# An antibody Fv against a helical face of a UPF0033 protein

This site on the UPF0033 domain-containing protein from Hyphomicrobiales posed a problem of mixed chemistry. Hydrophobic side chains lay among charged ones on a helical surface, so a binder had to cover the former without burying the latter unpaired. All structures and binding outcomes here came from prediction, and none was measured.

Target sequence: MASDPDIVDARGQKCPLPVLRMEKRLEALAPGARLVVLATDPIAKVDIPLHCRQNGHAVTFAQEAGVLRFEIVKNAG

Starting Fv: VH: EVQLVQSGAEVKKPGSSVKVSCKASGGTSSSNFYSWVRQAPGQGLEWMGAILVGKGKANYAQKFQGRVTITADESTSTAYMELSSLRSEDTAVYYCARNDGSTLSFLYWGQGTLVTVSS VL: NFMLTQPHSVSESPGKTVTISCTRSSGDIAIWGAQWYQQRPGSAPTTVIYEGSNRPSGVPDRFSGSIDSSSNSASLTISGLKTEDEADYYCQSFETSYLEWIFGGGTKLTVL

In silico complex, binder last:
């Protein structure tokens, strides 16, 4: 396991940019890999989890100081 | 300012389907949600589902999964809700609602469409 | 799934202040947010508060919203009550796990 997870920093970006950047990074990762996405657009609370559900990725998130932090585990397929 | 105008009232028989339209004017839409909310006589508001317009993907409340289809046509700024296998308990006013792209809240509401299901 | 619990009815006199509560059964209401809608008889709902405390353009500042994380609740406060405030009020919240917008059962406000 690498020391730090991959991070997509999409703070300040509006939908659909956070999801598009998440998609791009996930394409380069192996199944089961972990990815963190940071966002501030409230729409990301739906956009990111909906995309993950539709593609079988696991997702959880937390929010602190206006920042949404999504932890994603890429699906096997 | 966004305005939402819905199609007119409908009377339907049990077992049939209804498709209600919701046309938006005065706004841009690529990242917006259209939601559908219904209200049976004397009852509260009940969320049915929503579509993220730019993605063309809808999500439905579990109660309606399999009976409702929500779509959008960006070229006409119109969202649609189709409810199949209608029953008398589906008699309700159906509202469309929309955000402004900055919040998950429904900031704009259509005037409502009464759908009556009776034999 | 979670529930939003509101009192069935509240009443208060013109000029006074009323607070309508909305308690979320699970999941942190401060994270998921809370919205408030006003519905006069025979009319479509209108939004009076979104994301806990924000007022849409055109909503008087006598309408205010707040979140109490310790009780996992939202409140709508209407000061300087007017007869025109007589309506049903619905709270609403969202949850990512089910991607659902959930409404409370509604509160009928009577202004005596």

Binder residues are marked HC (heavy chain) or LC (light chain), and unmarked residues belong to the target. Numbering runs sequentially along each chain.

## CDR-L3 and the heavy-chain loops

With phenylalanine in place of both LC Tyr98 and LC Leu99, predicted affinity decreased from that of the starting design. LC Tyr98 had hydrogen-bonded to Arg53 through its backbone, while LC Leu99 lay against Pro49, Leu50 and Arg53. The mutant could not be placed reliably, leaving the cause unclear.

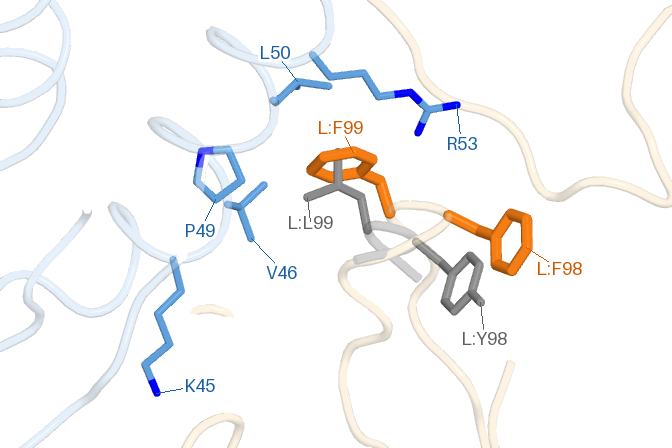
Phenylalanine in place of LC Tyr98 and LC Leu99 near Pro49, Leu50 and Arg53, with old side chains gray, new ones orange and target residues blue. The close-ups each come from a single predicted structure, whose polar contacts are dashed; some don't hold up in repeat predictions, and the text doesn't count them.

Isoleucine in place of HC Phe33, arginine in place of HC Gly101 and valine in place of LC Ile31 left predicted affinity about level, and were not kept. HC Arg101 formed a salt bridge with Asp41 but approached the like-charged Lys14. HC Ile33 touched Val46 without Ile43, and LC Val31 lacked the earlier backbone hydrogen bond to Lys45. Gains and losses may have cancelled.

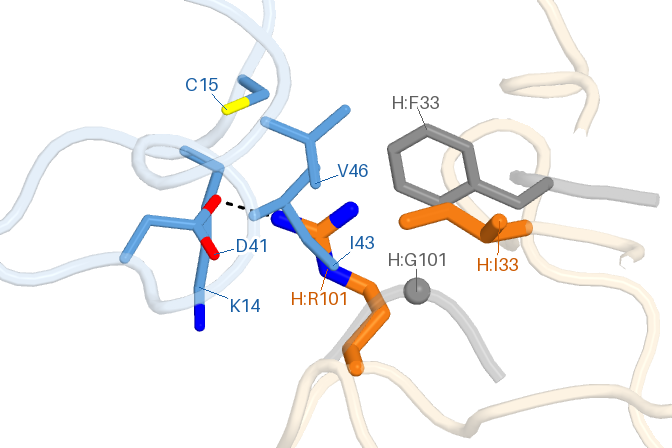
Arginine in place of HC Gly101 and isoleucine in place of HC Phe33, with Lys14, Asp41, Ile43 and Val46.

## Around CDR-H2

Glycine in place of HC Lys55 strengthened the modelled interaction, and this mutant became the current lead. The lysine had only grazed Pro16 and Val19, and glycine made no lasting contact. Removing a charge from beside nonpolar residues may have helped, as may a more flexible backbone.

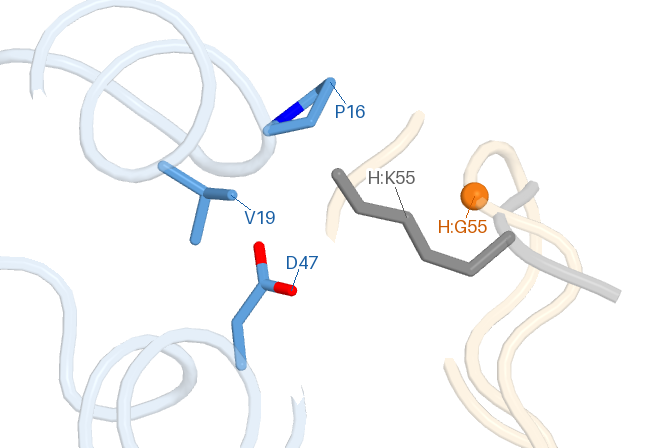
Glycine in place of HC Lys55, with Pro16, Val19 and Asp47.

Isoleucine in place of HC Gly54, with serine in place of LC Thr96, increased predicted affinity, and both were carried forward. The isoleucine added nonpolar contact with Pro16 in a target loop. LC Ser96 kept Pro49, gave up Phe61 and hydrogen-bonded to the Lys45 backbone. Either substitution could have supplied the gain.

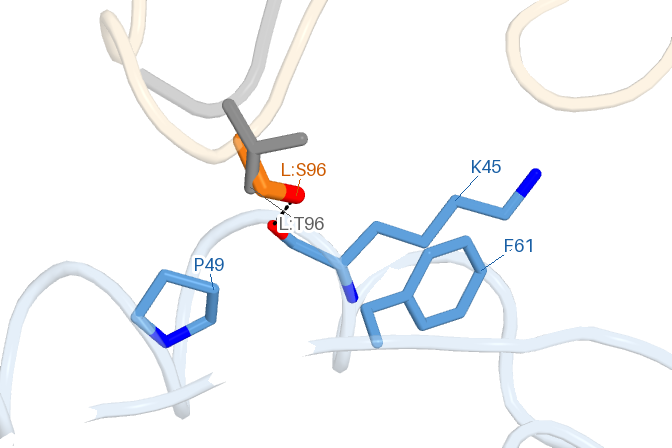
Serine in place of LC Thr96, with Lys45, Pro49 and Phe61.

Tryptophan in place of HC Leu52 made the modelled interaction weaker. The leucine had rested on Asp47, whereas the indole reached Ile43, Val46 and Leu50. Nearby HC Lys57 lost Leu50 and the salt bridge it made to Asp47 in the current lead, perhaps costing more than the new packing returned.

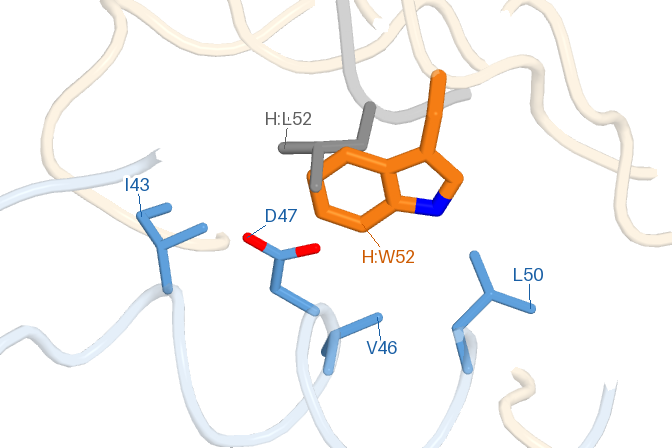
Tryptophan in place of HC Leu52, with Ile43, Val46, Asp47 and Leu50.

## CDR-H3 and the light-chain aromatics

With glutamate in place of HC Gly101 and phenylalanine in place of LC Trp32, predicted affinity decreased sharply. The smaller ring still met Phe61, but LC Ser96 traded Lys45 and Pro49 for Phe61. The glutamate skimmed Ile43 and Asp41, where charge repulsion may have contributed.

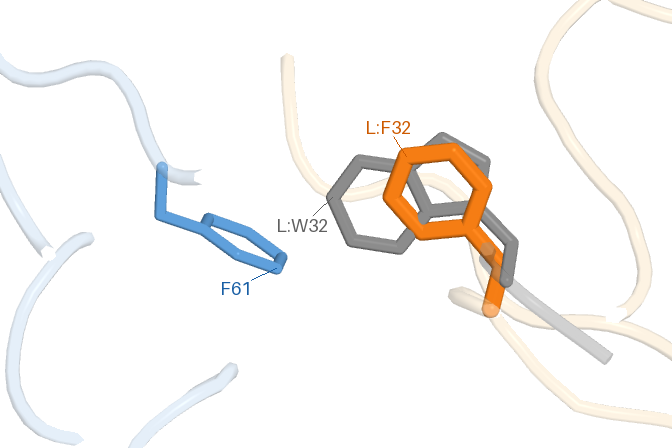
Phenylalanine in place of LC Trp32, with Phe61.

Asparagine in place of HC Ser102 and isoleucine in place of HC Leu104 made little difference to predicted affinity, so the current lead stood. The asparagine turned a glancing contact with Lys14 into a hydrogen bond. The isoleucine retained Ile43, Lys45 and Val46 but not Pro42, and light-chain contacts with Lys45 and Pro49 were lost.

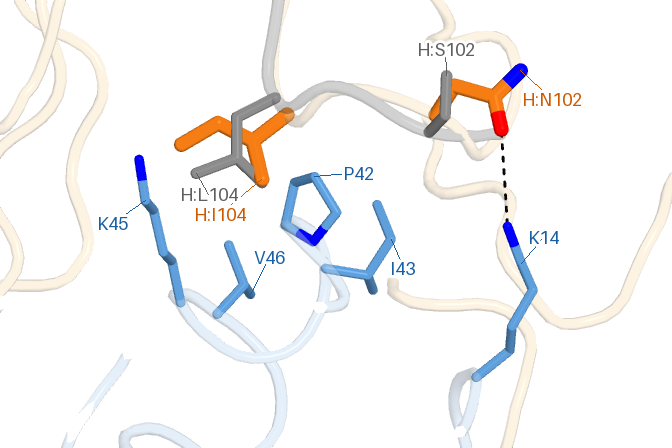
Isoleucine in place of HC Leu104 and asparagine in place of HC Ser102, with Lys14, Pro42, Ile43 and Val46.

Lysine in place of HC Leu104, together with alanine in place of LC Phe94, greatly weakened the modelled interaction. Both original residues had covered Lys45 and Val46, and the leucine also Pro42 and Ile43. No dependable pose emerged, but adding positive charge near Lys45 while removing hydrophobic surface was a plausible cause.

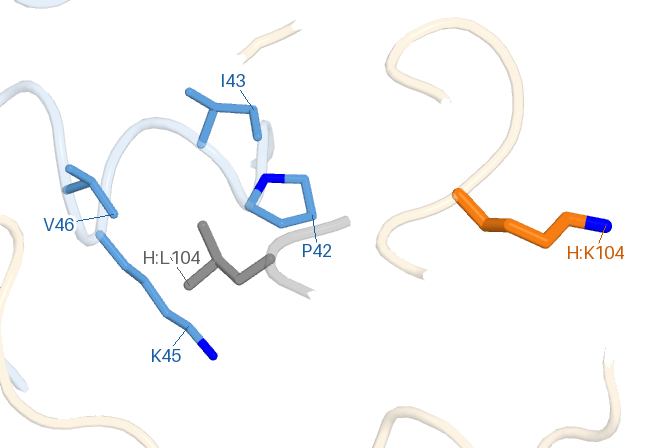
Lysine in place of HC Leu104, overlaid on the earlier pose with Pro42, Ile43, Lys45 and Val46.

## The light-chain loops and their neighbours

A mutant with aspartate in place of HC Leu52, tryptophan in place of LC Ile31 and alanine in place of LC Tyr98 had far lower predicted affinity. The replaced residues had contacted Asp47, Phe61 and Arg53, respectively. Its binding geometry was uncertain, so repulsion from Asp47 remained only a possibility.

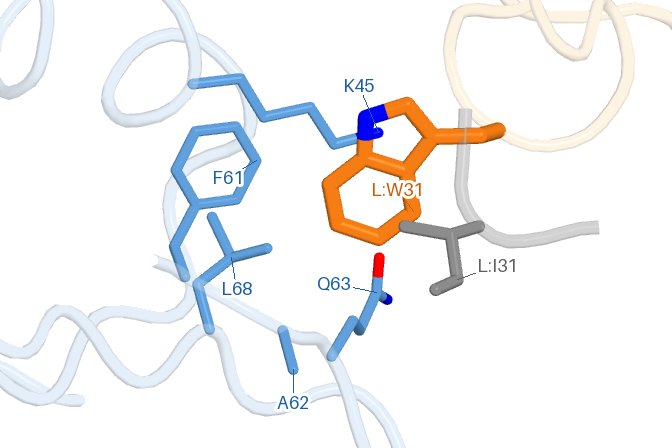
Tryptophan in place of LC Ile31, with Lys45, Phe61 and Gln63.

With isoleucine in place of both HC Phe33 and LC Leu99, and threonine in place of LC Ser96, the modelled interaction got stronger, and all three entered the current lead. HC Ile33 settled against Ile43 and Val46, where the ring had only brushed Ile43. LC Thr96 regained Phe61 while keeping Pro49 and the Lys45 hydrogen bond. LC Ile99 held Pro49, Leu50 and Arg53 but released Val46. Their separate contributions were unresolved.

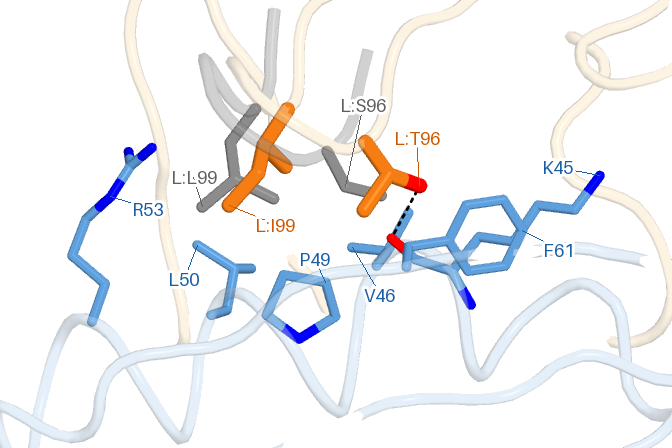
Isoleucine in place of LC Leu99 and threonine in place of LC Ser96, with Lys45, Pro49, Leu50 and Phe61.

Serine in place of HC Lys57, aspartate in place of HC Asn59 and valine in place of LC Ile99 decreased predicted affinity steeply. HC Asp59 gained a salt bridge to Arg53 and HC Ser57 a hydrogen bond to Gln54. These apparently could not offset losing the Asp47 salt bridge and the isoleucine's hold on Pro49 and Arg53.

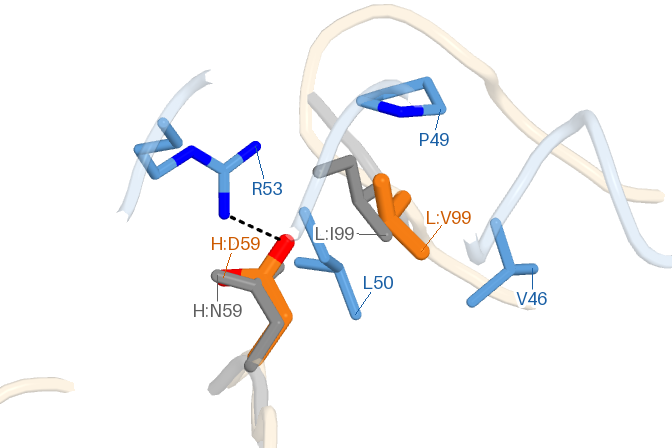
Valine in place of LC Ile99 and aspartate in place of HC Asn59, with Val46, Pro49, Leu50 and Arg53.

Phenylalanine in place of HC Ile33, tryptophan in place of LC Thr96 and valine in place of LC Ile99 gave a weaker modelled interaction. LC Trp96 lay along Val59, Thr60 and Phe61, abandoning Lys45 and Pro49. HC Phe33 made no persistent contact and LC Val99 missed Arg53, although backbone hydrogen bonds to Arg53 and Gln54 appeared elsewhere.

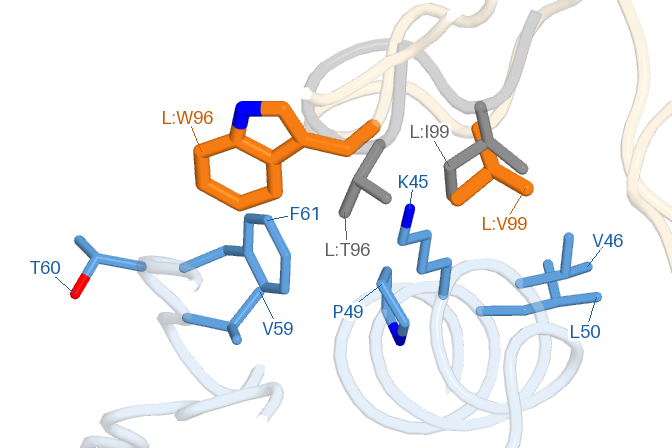
Tryptophan in place of LC Thr96 and valine in place of LC Ile99, with Pro49, Val59, Thr60 and Phe61.

## The helical face from Pro42 to Gln54

With histidine in place of HC Lys57 and phenylalanine in place of HC Gly101, predicted affinity fell substantially. Histidine kept Leu50 and hydrogen-bonded to Gln54, but the Asp47 salt bridge disappeared, a likely cost. The phenylalanine merely skirted Lys14, Asp41 and Ile43, and light-chain packing also thinned.

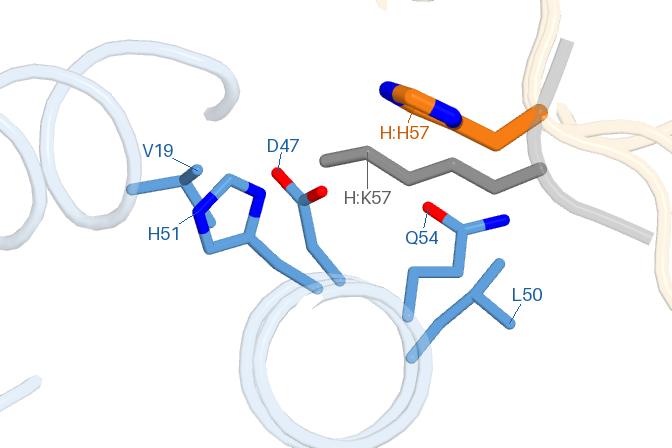
Histidine in place of HC Lys57, with Asp47, Leu50 and Gln54.

Glutamate in place of HC Ser31, valine in place of HC Ile33 and isoleucine in place of HC Lys57 left the modelled interaction much weaker. HC Glu31 still touched Cys15 but brought its charge near Asp41, and HC Val33 lost Ile43 and Val46. HC Ile57 covered Leu50, His51 and Gln54 yet could not pair with Asp47.

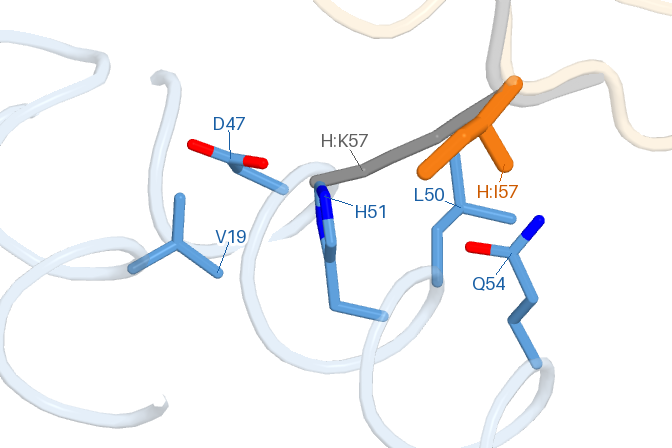
Isoleucine in place of HC Lys57, with Asp47, Leu50, His51 and Gln54.

Tryptophan in place of HC Leu104 and glutamine in place of LC Ile99 brought a large decrease in predicted affinity. The aliphatic originals had covered the helix around Ile43 and Leu50, respectively. Excess bulk and added polarity were possible causes, but there was no reliable pose to check them against.

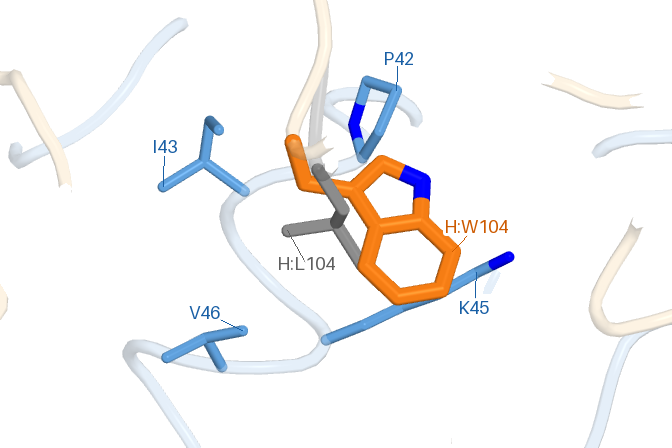
Tryptophan in place of HC Leu104, overlaid on the earlier pose with Pro42, Ile43, Lys45 and Val46.

With leucine in place of HC Asn59 and glutamine in place of LC Ile99, the modelled interaction got far weaker. HC Leu59 moved from Leu50 to Val46 and lacked the hydrogen bond to Arg53. LC Gln99 kept only Arg53, suggesting that an amide suited Pro49 and Leu50 poorly.

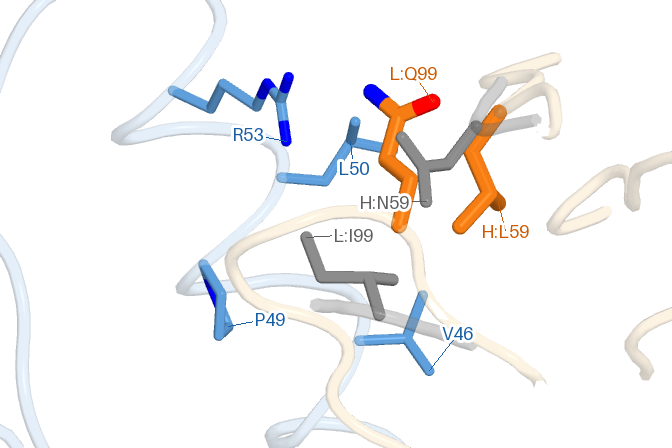
Glutamine in place of LC Ile99 and leucine in place of HC Asn59, with Val46, Pro49, Leu50 and Arg53.

## The whole interface

The best design carried isoleucine in place of HC Phe33, HC Gly54 and LC Leu99, and glycine in place of HC Lys55. Its predicted affinity was far above that of the start, and its interface was modelled with confidence.

Final Fv: VH: EVQLVQSGAEVKKPGSSVKVSCKASGGTSSSNIYSWVRQAPGQGLEWMGAILVIGGKANYAQKFQGRVTITADESTSTAYMELSSLRSEDTAVYYCARNDGSTLSFLYWGQGTLVTVSS VL: NFMLTQPHSVSESPGKTVTISCTRSSGDIAIWGAQWYQQRPGSAPTTVIYEGSNRPSGVPDRFSGSIDSSSNSASLTISGLKTEDEADYYCQSFETSYIEWIFGGGTKLTVL

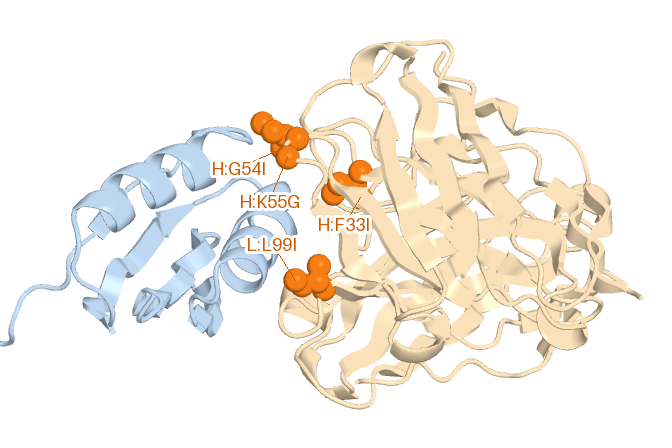
The final complex, with the target pale blue, the binder pale orange and side chains that differ from the start as orange spheres.

The predictions favored medium-sized aliphatic side chains over the target's nonpolar patches: HC Ile33 and HC Leu104 on Ile43 and Val46, LC Ile99 on Pro49 and Leu50, and HC Ile54 on Pro16, next to the small HC Gly55. Aromatic LC Phe94 and LC Trp101 also covered Val46, and LC Trp32 met Phe61. The preferred polar partners were HC Lys57 for Asp47, HC Asn59 for Arg53 and LC Thr96 for the Lys45 backbone.

The models disfavored tryptophan in place of HC Leu52. Less certainly, because the substitutions came in combination, they argued against losing HC Lys57, placing acids near Asp41 or Asp47, adding bulk or charge at HC Leu104, enlarging LC Thr96, and making LC Ile99 shorter or polar.